The target is a fungal N-terminal domain-containing protein from Colletotrichum.

Target sequence: MTDPLSIATGLIALIQVTAQATIYLKDVNDGGKERTKMRDELRSLTCLLEMIHDRVEEQREPENEDGLNPAAMAYLSGPDGPLERMKVTMEEIVSKLAPQAGFRRLAQPFKWPFEKKDALELFGAMERLKSHFTLVLQNDLL

Starting binder: NEEIRRQIYRLLRLLRRLKKYKKEEPEEYEGIDIEVLEEYLEELAEDYPEEYAEAKAEAEEEEEEE

The two are predicted to dock like this:
């Protein structure tokens, strides 16, 4: 039974960690097409989270009918729901990108930290998350 | 690009709301780090200066209507 404020603050936390991953990714100077794809996916996810957050903020206004319906709210916040899976996925990405944080002052370029197989698994997870968030936004608009 | 402009616009709105909410409900938003989002916005503004300018103008018009 997740209330709109808890979902709103959870969404903000996810937007922050996704933005942090995007910031760290900018320091990576190799990885080629995989780096470009991760940046684009992170940006897309950030946009979707921002849109969902706007809907949740509208739910907090009693005169506004544009908020998310209760089923969408429950779907998002379930224990195996998209928000929890997003958190797990982003924490994995940040953990791989952030290990050089103590060496930022050394001015060394950061390397792409993902094995090809692991990057493909992360891209698959991000694609599924985009689908879930898009469905939430479409159902709410109906 | 229109998608980038909209993203920057939403980020500006989010930052405005967060600054207000942290002032009004500091304990509810204590874990929220506005500086990360401001850094992200600065990077978008460097990469997309025209989209940033348009989004900022749109966000300022919305503030005046409130």
């Amino acid at each position: 039974m997740t209330d709109p404020l808890s979902i709103a603050t959870g969404l903000i936390a996810l937007i922050q960690v996704t933005a942090q991953a995007t910031i760290y990714l900018k320091d990576v100077n190799d990885g080629g097409k995989e780096r470009t794809k991760m940046r684009d996916e992170l940006r897309s996810l950030t946009c979707l989270l921002e849109m969902i957050h706007d809907r949740v903020e509208e739910q907090r206004e009693p005169e506004n009918e544009d908020g998310l319906n209760p089923a969408a709210m429950a779907y998002l916040s379930g224990p195996d729901g998209p928000l929890e899976r997003m958190k797990v996925t982003m924490e994995e990405i940040v953990s791989k990108l952030a290990p050089q944080a103590g060496f930022r002052r050394l001015a060394q370029p950061f390397k792409w930290p993902f094995e090809k197989k692991d990057a493909l698994e992360l891209f698959g997870a991000m694609e599924r998350l985009k689908s879930h968030f898009t469905l939430v936004l479409q159902n709410d608009l109906l | 690009n229109e998608e980038i402009r909209r993203q920057i616009y939403r980020l500006l709105r989010l930052l405005r709301r967060l600054k207000k909410y942290k002032k009004e409900e500091p304990e509810e938003y204590e874990g929220i780090d506005i500086e990360v989002l401001e850094e992200y916005l600065e990077e978008l503004a460097e990469d997309y200066p025209e989209e940033y300018a348009e989004a900022k103008a749109e966000a300022e018009e919305e503030e005046e209507e409130e």

Every structure and binding outcome here is a computed prediction, and none has been measured.

How does a binder with R to H at position 10 and L to I at position 11 compare with the parent sequence, the best design so far and the base for each round? Its predicted affinity falls short. In the binder's first helix, R10 lies against target E50 and M51 and forms a salt bridge with D54. The shorter histidine leaves M51 and hydrogen-bonds to D54 instead, while I11 settles against E50. Either swap could be responsible, and neither is kept.

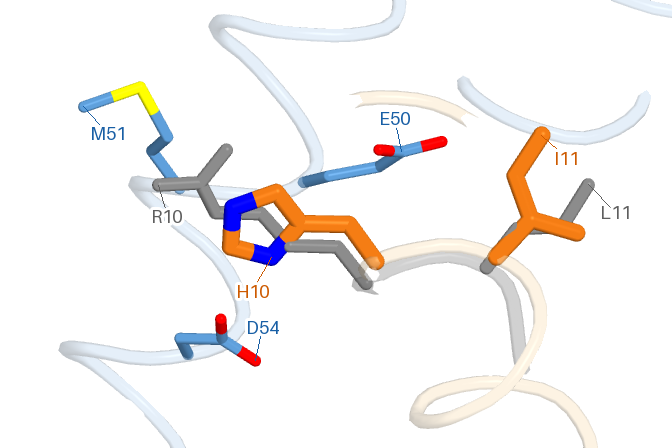
R to H at position 10 and L to I at position 11 near target E50, M51 and D54, with old side chains gray, new ones orange and target residues blue. Here and below, any dashes link polar atoms that lie close in one sampled model; only those that persist from model to model count as bonds in the text.

Do Y to F at position 29 and Y to L at position 48 compromise binding? In the prediction, yes. Both loop tyrosines lose their hydroxyls: F29 gives up a hydrogen bond to target R60 and shifts from T9 to I12, while L48 loses one to target R43 and finds no stable partner. Those losses may contribute, and the parent stands.

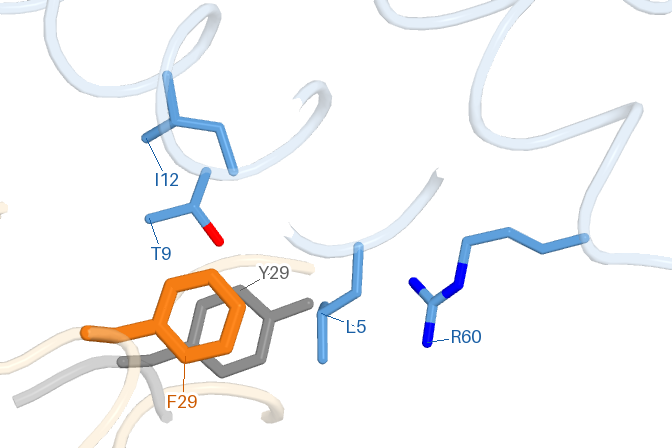
Y to F at position 29, with target L5, T9, I12 and R60.

Do L to F at position 14 and E to D at position 43 favor or disfavor binding? They are predicted to favor it. Where leucine reaches only target I15, the broader ring of F14 also covers I12, E50 and H53. On the second helix, D43 trades contact with target I23 and K26 for salt bridges to R39 and R43. Fuller packing and charge pairing could both help, even though the two tyrosine hydrogen bonds vanish here too. This becomes the parent sequence.

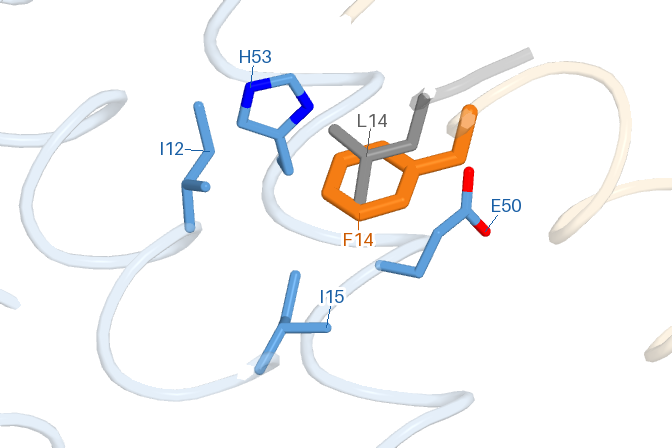
L to F at position 14, with target I12, I15, E50 and H53.

Could L to K at position 37 and E to D at position 46 give a tighter hold? No, the modelled hold is far looser. On the second helix, K37 keeps target I15, leaves Q16 and gains a salt bridge to E50, while D46 preserves the bridge to target K26. The likelier cost is placing a charge beside nonpolar I15, which a new ion pair need not repay. Both swaps are dropped.

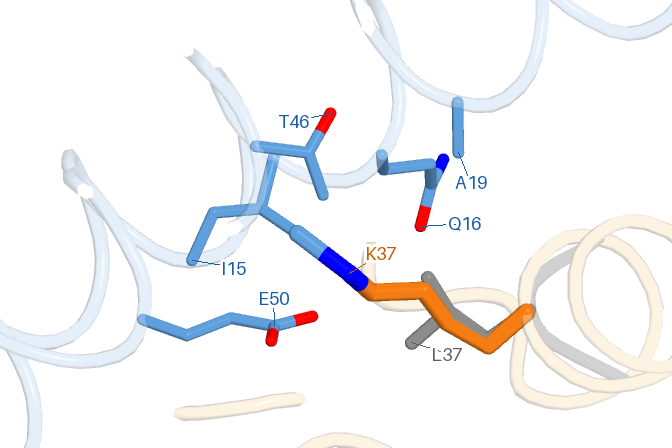
L to K at position 37, with target I15, Q16, A19, T46 and E50.

What do R to Y at position 17 and D to Y at position 47 do to complex formation? It is predicted to be disfavored. Binder R17 bridges to target D54 and hydrogen-bonds to H53, whereas Y17 holds nothing steadily. Binder D47 pairs with target R39 and R43, whereas Y47 only leans on R39. Removing complementary charges on both helices plausibly explains the decline, and the parent stays.

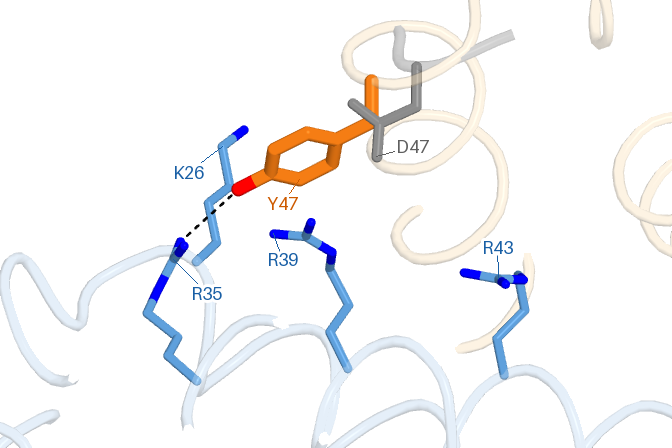
D to Y at position 47, with target K26, R35, R39 and R43.

With L to H at position 18 and Y to I at position 40, does the binder hold on more tightly? Seemingly not; its predicted grip loosens sharply. Polar H18 only grazes target I12, which leucine sits against. Binder Y40 spans target A19, T22, I23, R43 and T46, but isoleucine misses the last two. Packing thins in both places, probably at a cost, and the pair is discarded.

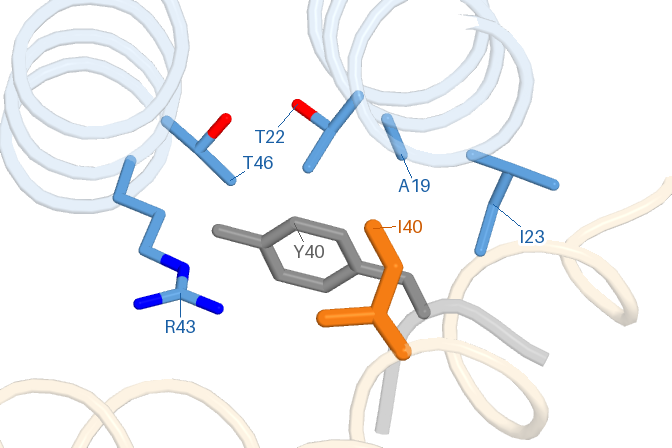
Y to I at position 40, with target A19, T22, I23, R43 and T46.

How does affinity compare after E to A at position 39, Y to F at position 40, L to Q at position 44 and Y to R at position 48? It closely matches the parent's in the prediction. F40 retains the tyrosine's partners except target I23, suggesting that the ring matters more than the hydroxyl. A39 still meets target I23, Q44 still meets target R43, and R48 loses what was only a faint contact. The parent is unchanged.

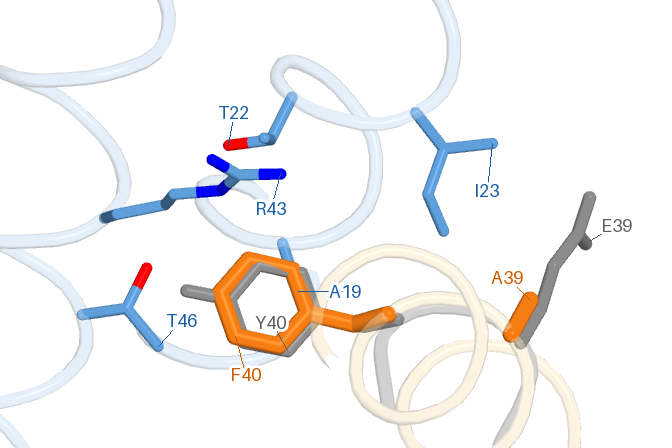
Y to F at position 40 and E to A at position 39, with target A19, T22, I23, R43 and T46.

Is binding compromised by Q to R at position 7, F to Q at position 14, E to Q at position 28 and Y to M at position 29? Yes, severely, according to the prediction. The binder can no longer be placed reliably, so its new contacts are unknown. In the parent, Q7 touches target C47, loop residues E28 and Y29 touch L5 and I12, and F14 covers a broad patch. Losing that ring is one suspect among the swaps, and none is kept.

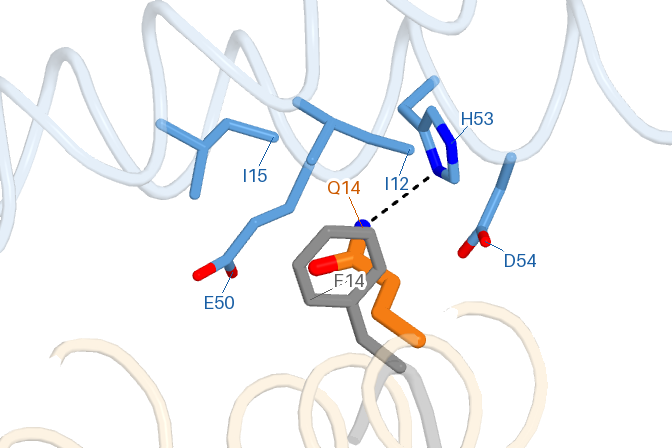
F to Q at position 14, with target I12, I15, E50, H53 and D54.

Which way do I to K at position 4 and L to F at position 44 push binding? The prediction is that they favor it. Near the start of the first helix, I4 has no lasting partner, but K4 forms a salt bridge with target D40. F44 stays against target R43, offering a flat aromatic face well suited to arginine. Binder Q7 also gains a hydrogen bond to target S44, and binder E28 a bridge to R60. The swaps share the credit and enter the parent sequence.

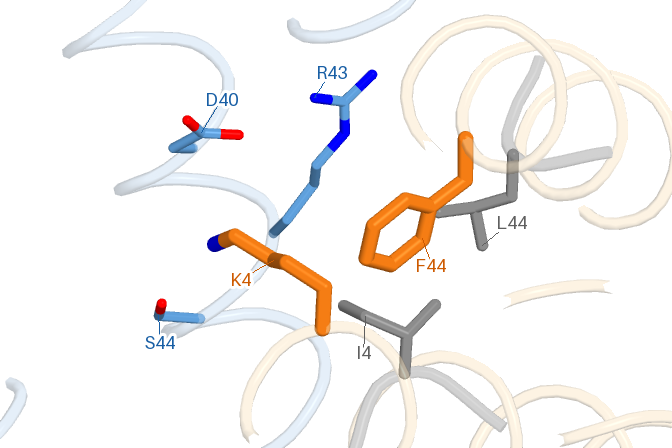
L to F at position 44 and I to K at position 4, with target D40, R43 and S44.

Could F to P at position 14 and I to K at position 32 tighten the hold? No, a looser hold is expected. Proline keeps only target E50 from the ring's patch, and it tends to disrupt helices. In the loop, K32 abandons target I12 and merely brushes Q16. Both swaps strip nonpolar cover from I12, a likely penalty, and both are set aside.

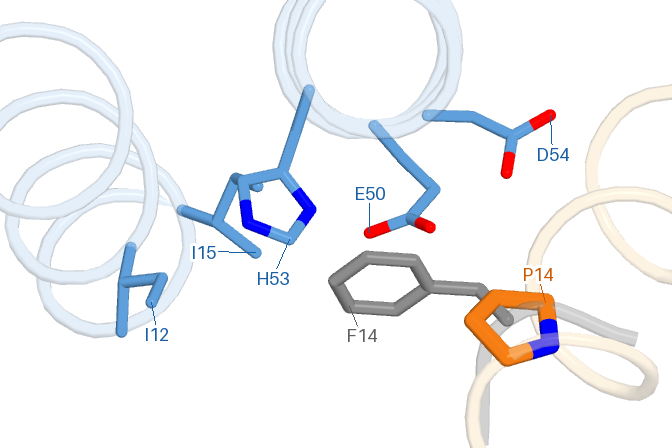
F to P at position 14, with target I12, I15, E50, H53 and D54.

What happens to complex formation with E to K at position 39 and E to D at position 46? It is predicted to be essentially unaffected. K39 draws away from target I23, while D46 keeps the salt bridge to target K26, which binder D43 now joins. Either acid seems adequate at 46, pointing further toward the lysine at 37 as the earlier problem. The parent remains.

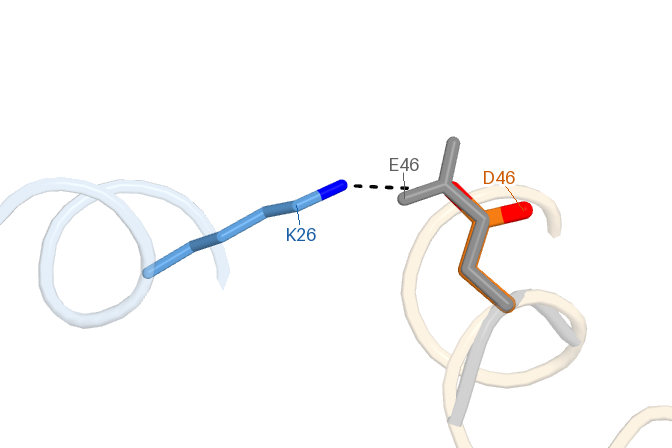
E to D at position 46, with target K26.

Does the variant with L to F at position 11 and F to W at position 44 grip more tightly? Seemingly not; the modelled grip loosens. F11 moves from target E50 to T46, and W44 remains on target R43 without adding partners. Binder R10 gains salt bridges while binder E28 loses one. The contacts offer no clear explanation, and neither larger side chain is kept.

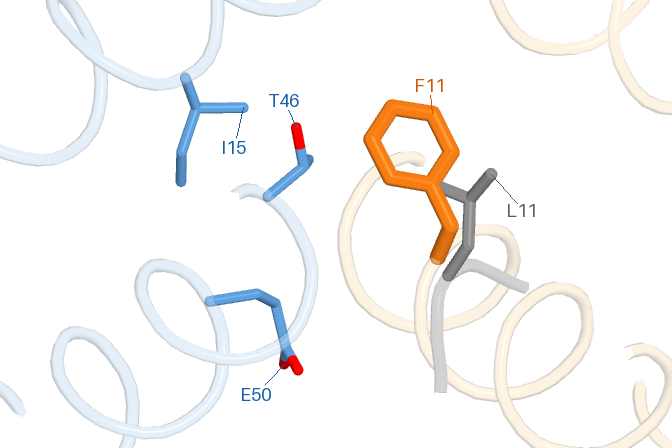
L to F at position 11, with target I15, T46 and E50.

How does the binder fare with K to L at position 4, L to F at position 11, F to A at position 44 and D to Y at position 47? Its predicted affinity falls far short of the parent's. L4 loses target D40, A44 no longer reaches target R43, and F11 again shifts to T46. Y47 replaces salt bridges to both target arginines with packing and a hydrogen bond at R39. Together these probably undo much of the attachment at this end of the site, and all are dropped.

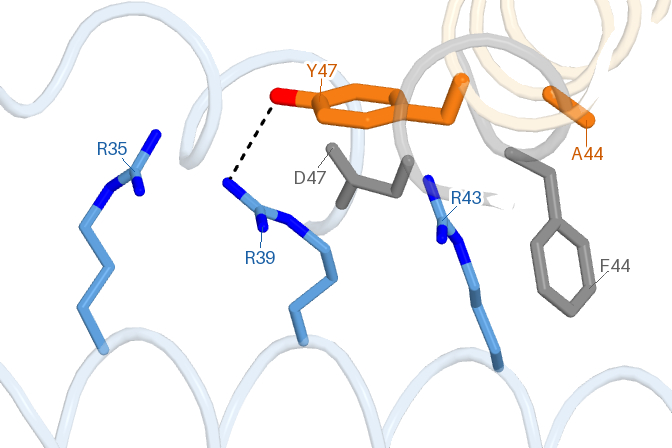
D to Y at position 47 and F to A at position 44, with target R35, R39 and R43.

Do R to Q at position 10 and D to S at position 43 compromise binding? No, predicted binding is intact. Q10 keeps target C47 and M51, adds E50, and hydrogen-bonds to D54 and the E50 backbone. S43 exchanges bridges to target R39 and R43 for a hydrogen bond to R39. A gain may be offsetting a loss, and the parent stays.

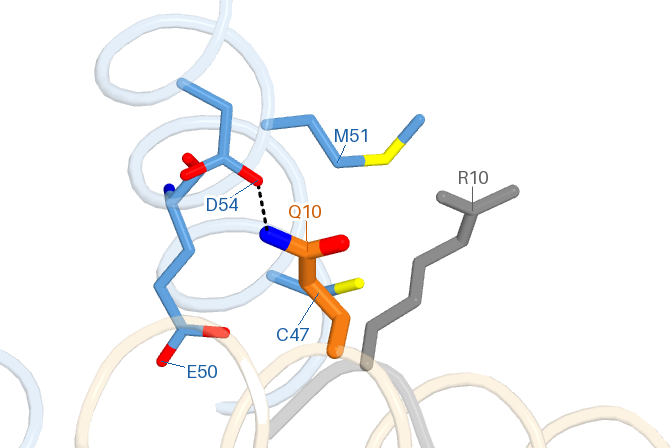
R to Q at position 10, with target C47, E50, M51 and D54.

Is binding favored or disfavored by R to L at position 10, L to Y at position 11, D to E at position 33 and D to S at position 43? It is computed to be disfavored. L10 retains only target M51, and S43 scarcely reaches target K26 and R43. Y11 adds target T46 and a backbone hydrogen bond to E50, and E33 keeps its backbone bond to target Q16. Unlike glutamine, leucine at 10 offers no hydrogen bonds that might offset the lost aspartate. None of these carries forward.

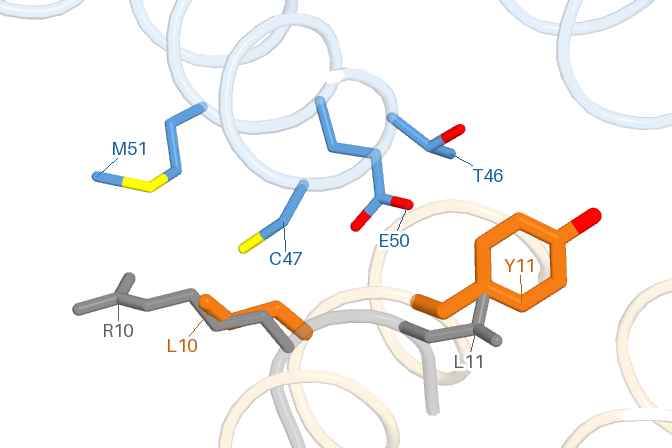
R to L at position 10 and L to Y at position 11, with target T46, C47, E50 and M51.

Could D to W at position 43 and F to Q at position 44 give a tighter hold? No, the predicted hold is much looser. W43 spreads over target T22, K26, R39 and R43 but cannot form salt bridges, and Q44 hydrogen-bonds to R43 in place of the ring's packing. Binder K4 also loses its bridge to target D40. Since serine at 43 and glutamine at 44 each appear in a tolerated variant, tryptophan's bulk may be the trouble. The parent stands.

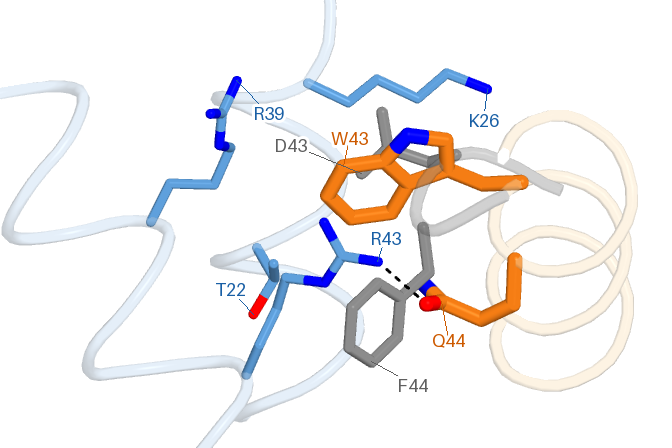
D to W at position 43 and F to Q at position 44, with target T22, K26, R39 and R43.

How is complex formation affected by R to Q at position 10, E to K at position 39, and E to A at positions 64 and 65? It is predicted to be favored. Q10 again adds target E50 and a hydrogen bond to D54, this time with binder D43 retained. K39 only skims target I23, and the third-helix positions 64 and 65 have no steady contact before or after. Glutamine is the most visible candidate, though reduced negative charge could also matter. All these swaps are kept.

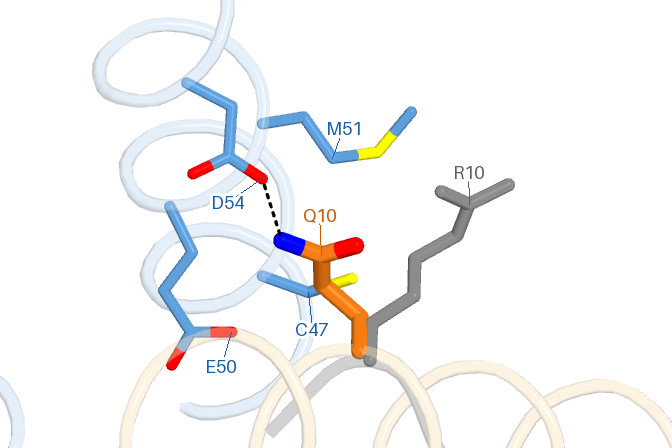
R to Q at position 10, with target C47, E50, M51 and D54.

That design is the best overall, with a confidently modelled interface and predicted binding far better than at the start.

Final binder: NEEKRRQIYQLLRFLRRLKKYKKEEPEEYEGIDIEVLEKYLEDFAEDYPEEYAEAKAEAEEEEAAE

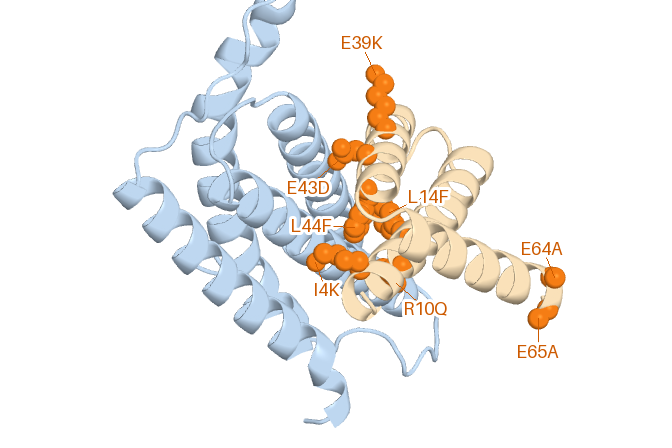
The final complex, with the target pale blue, the binder pale orange and side chains that differ from the start as orange spheres.

The predictions favor aromatic rings at binder position 14, over target I15, E50 and H53, and at 40, across A19, T22, I23, R43 and T46. They favor phenylalanine at 44 beside target R43, and nonpolar side chains at 18, 32 and 37. Around this packing, they favor matched charges: binder K4 near target D40, R17 at D54, an acid at 46 for K26, and aspartates at 43 and 47 for R39 and R43. Glutamine suits position 10, where it both packs and hydrogen-bonds, while 39 is permissive.

Because the swaps always come in groups, the cautions are inferences too. The predictions argue against losing the rings at 14 and 40, putting polar or charged groups at 18, 32 and 37, placing aromatic bulk at 11, or replacing the aspartates at 43 and 47 with large rings.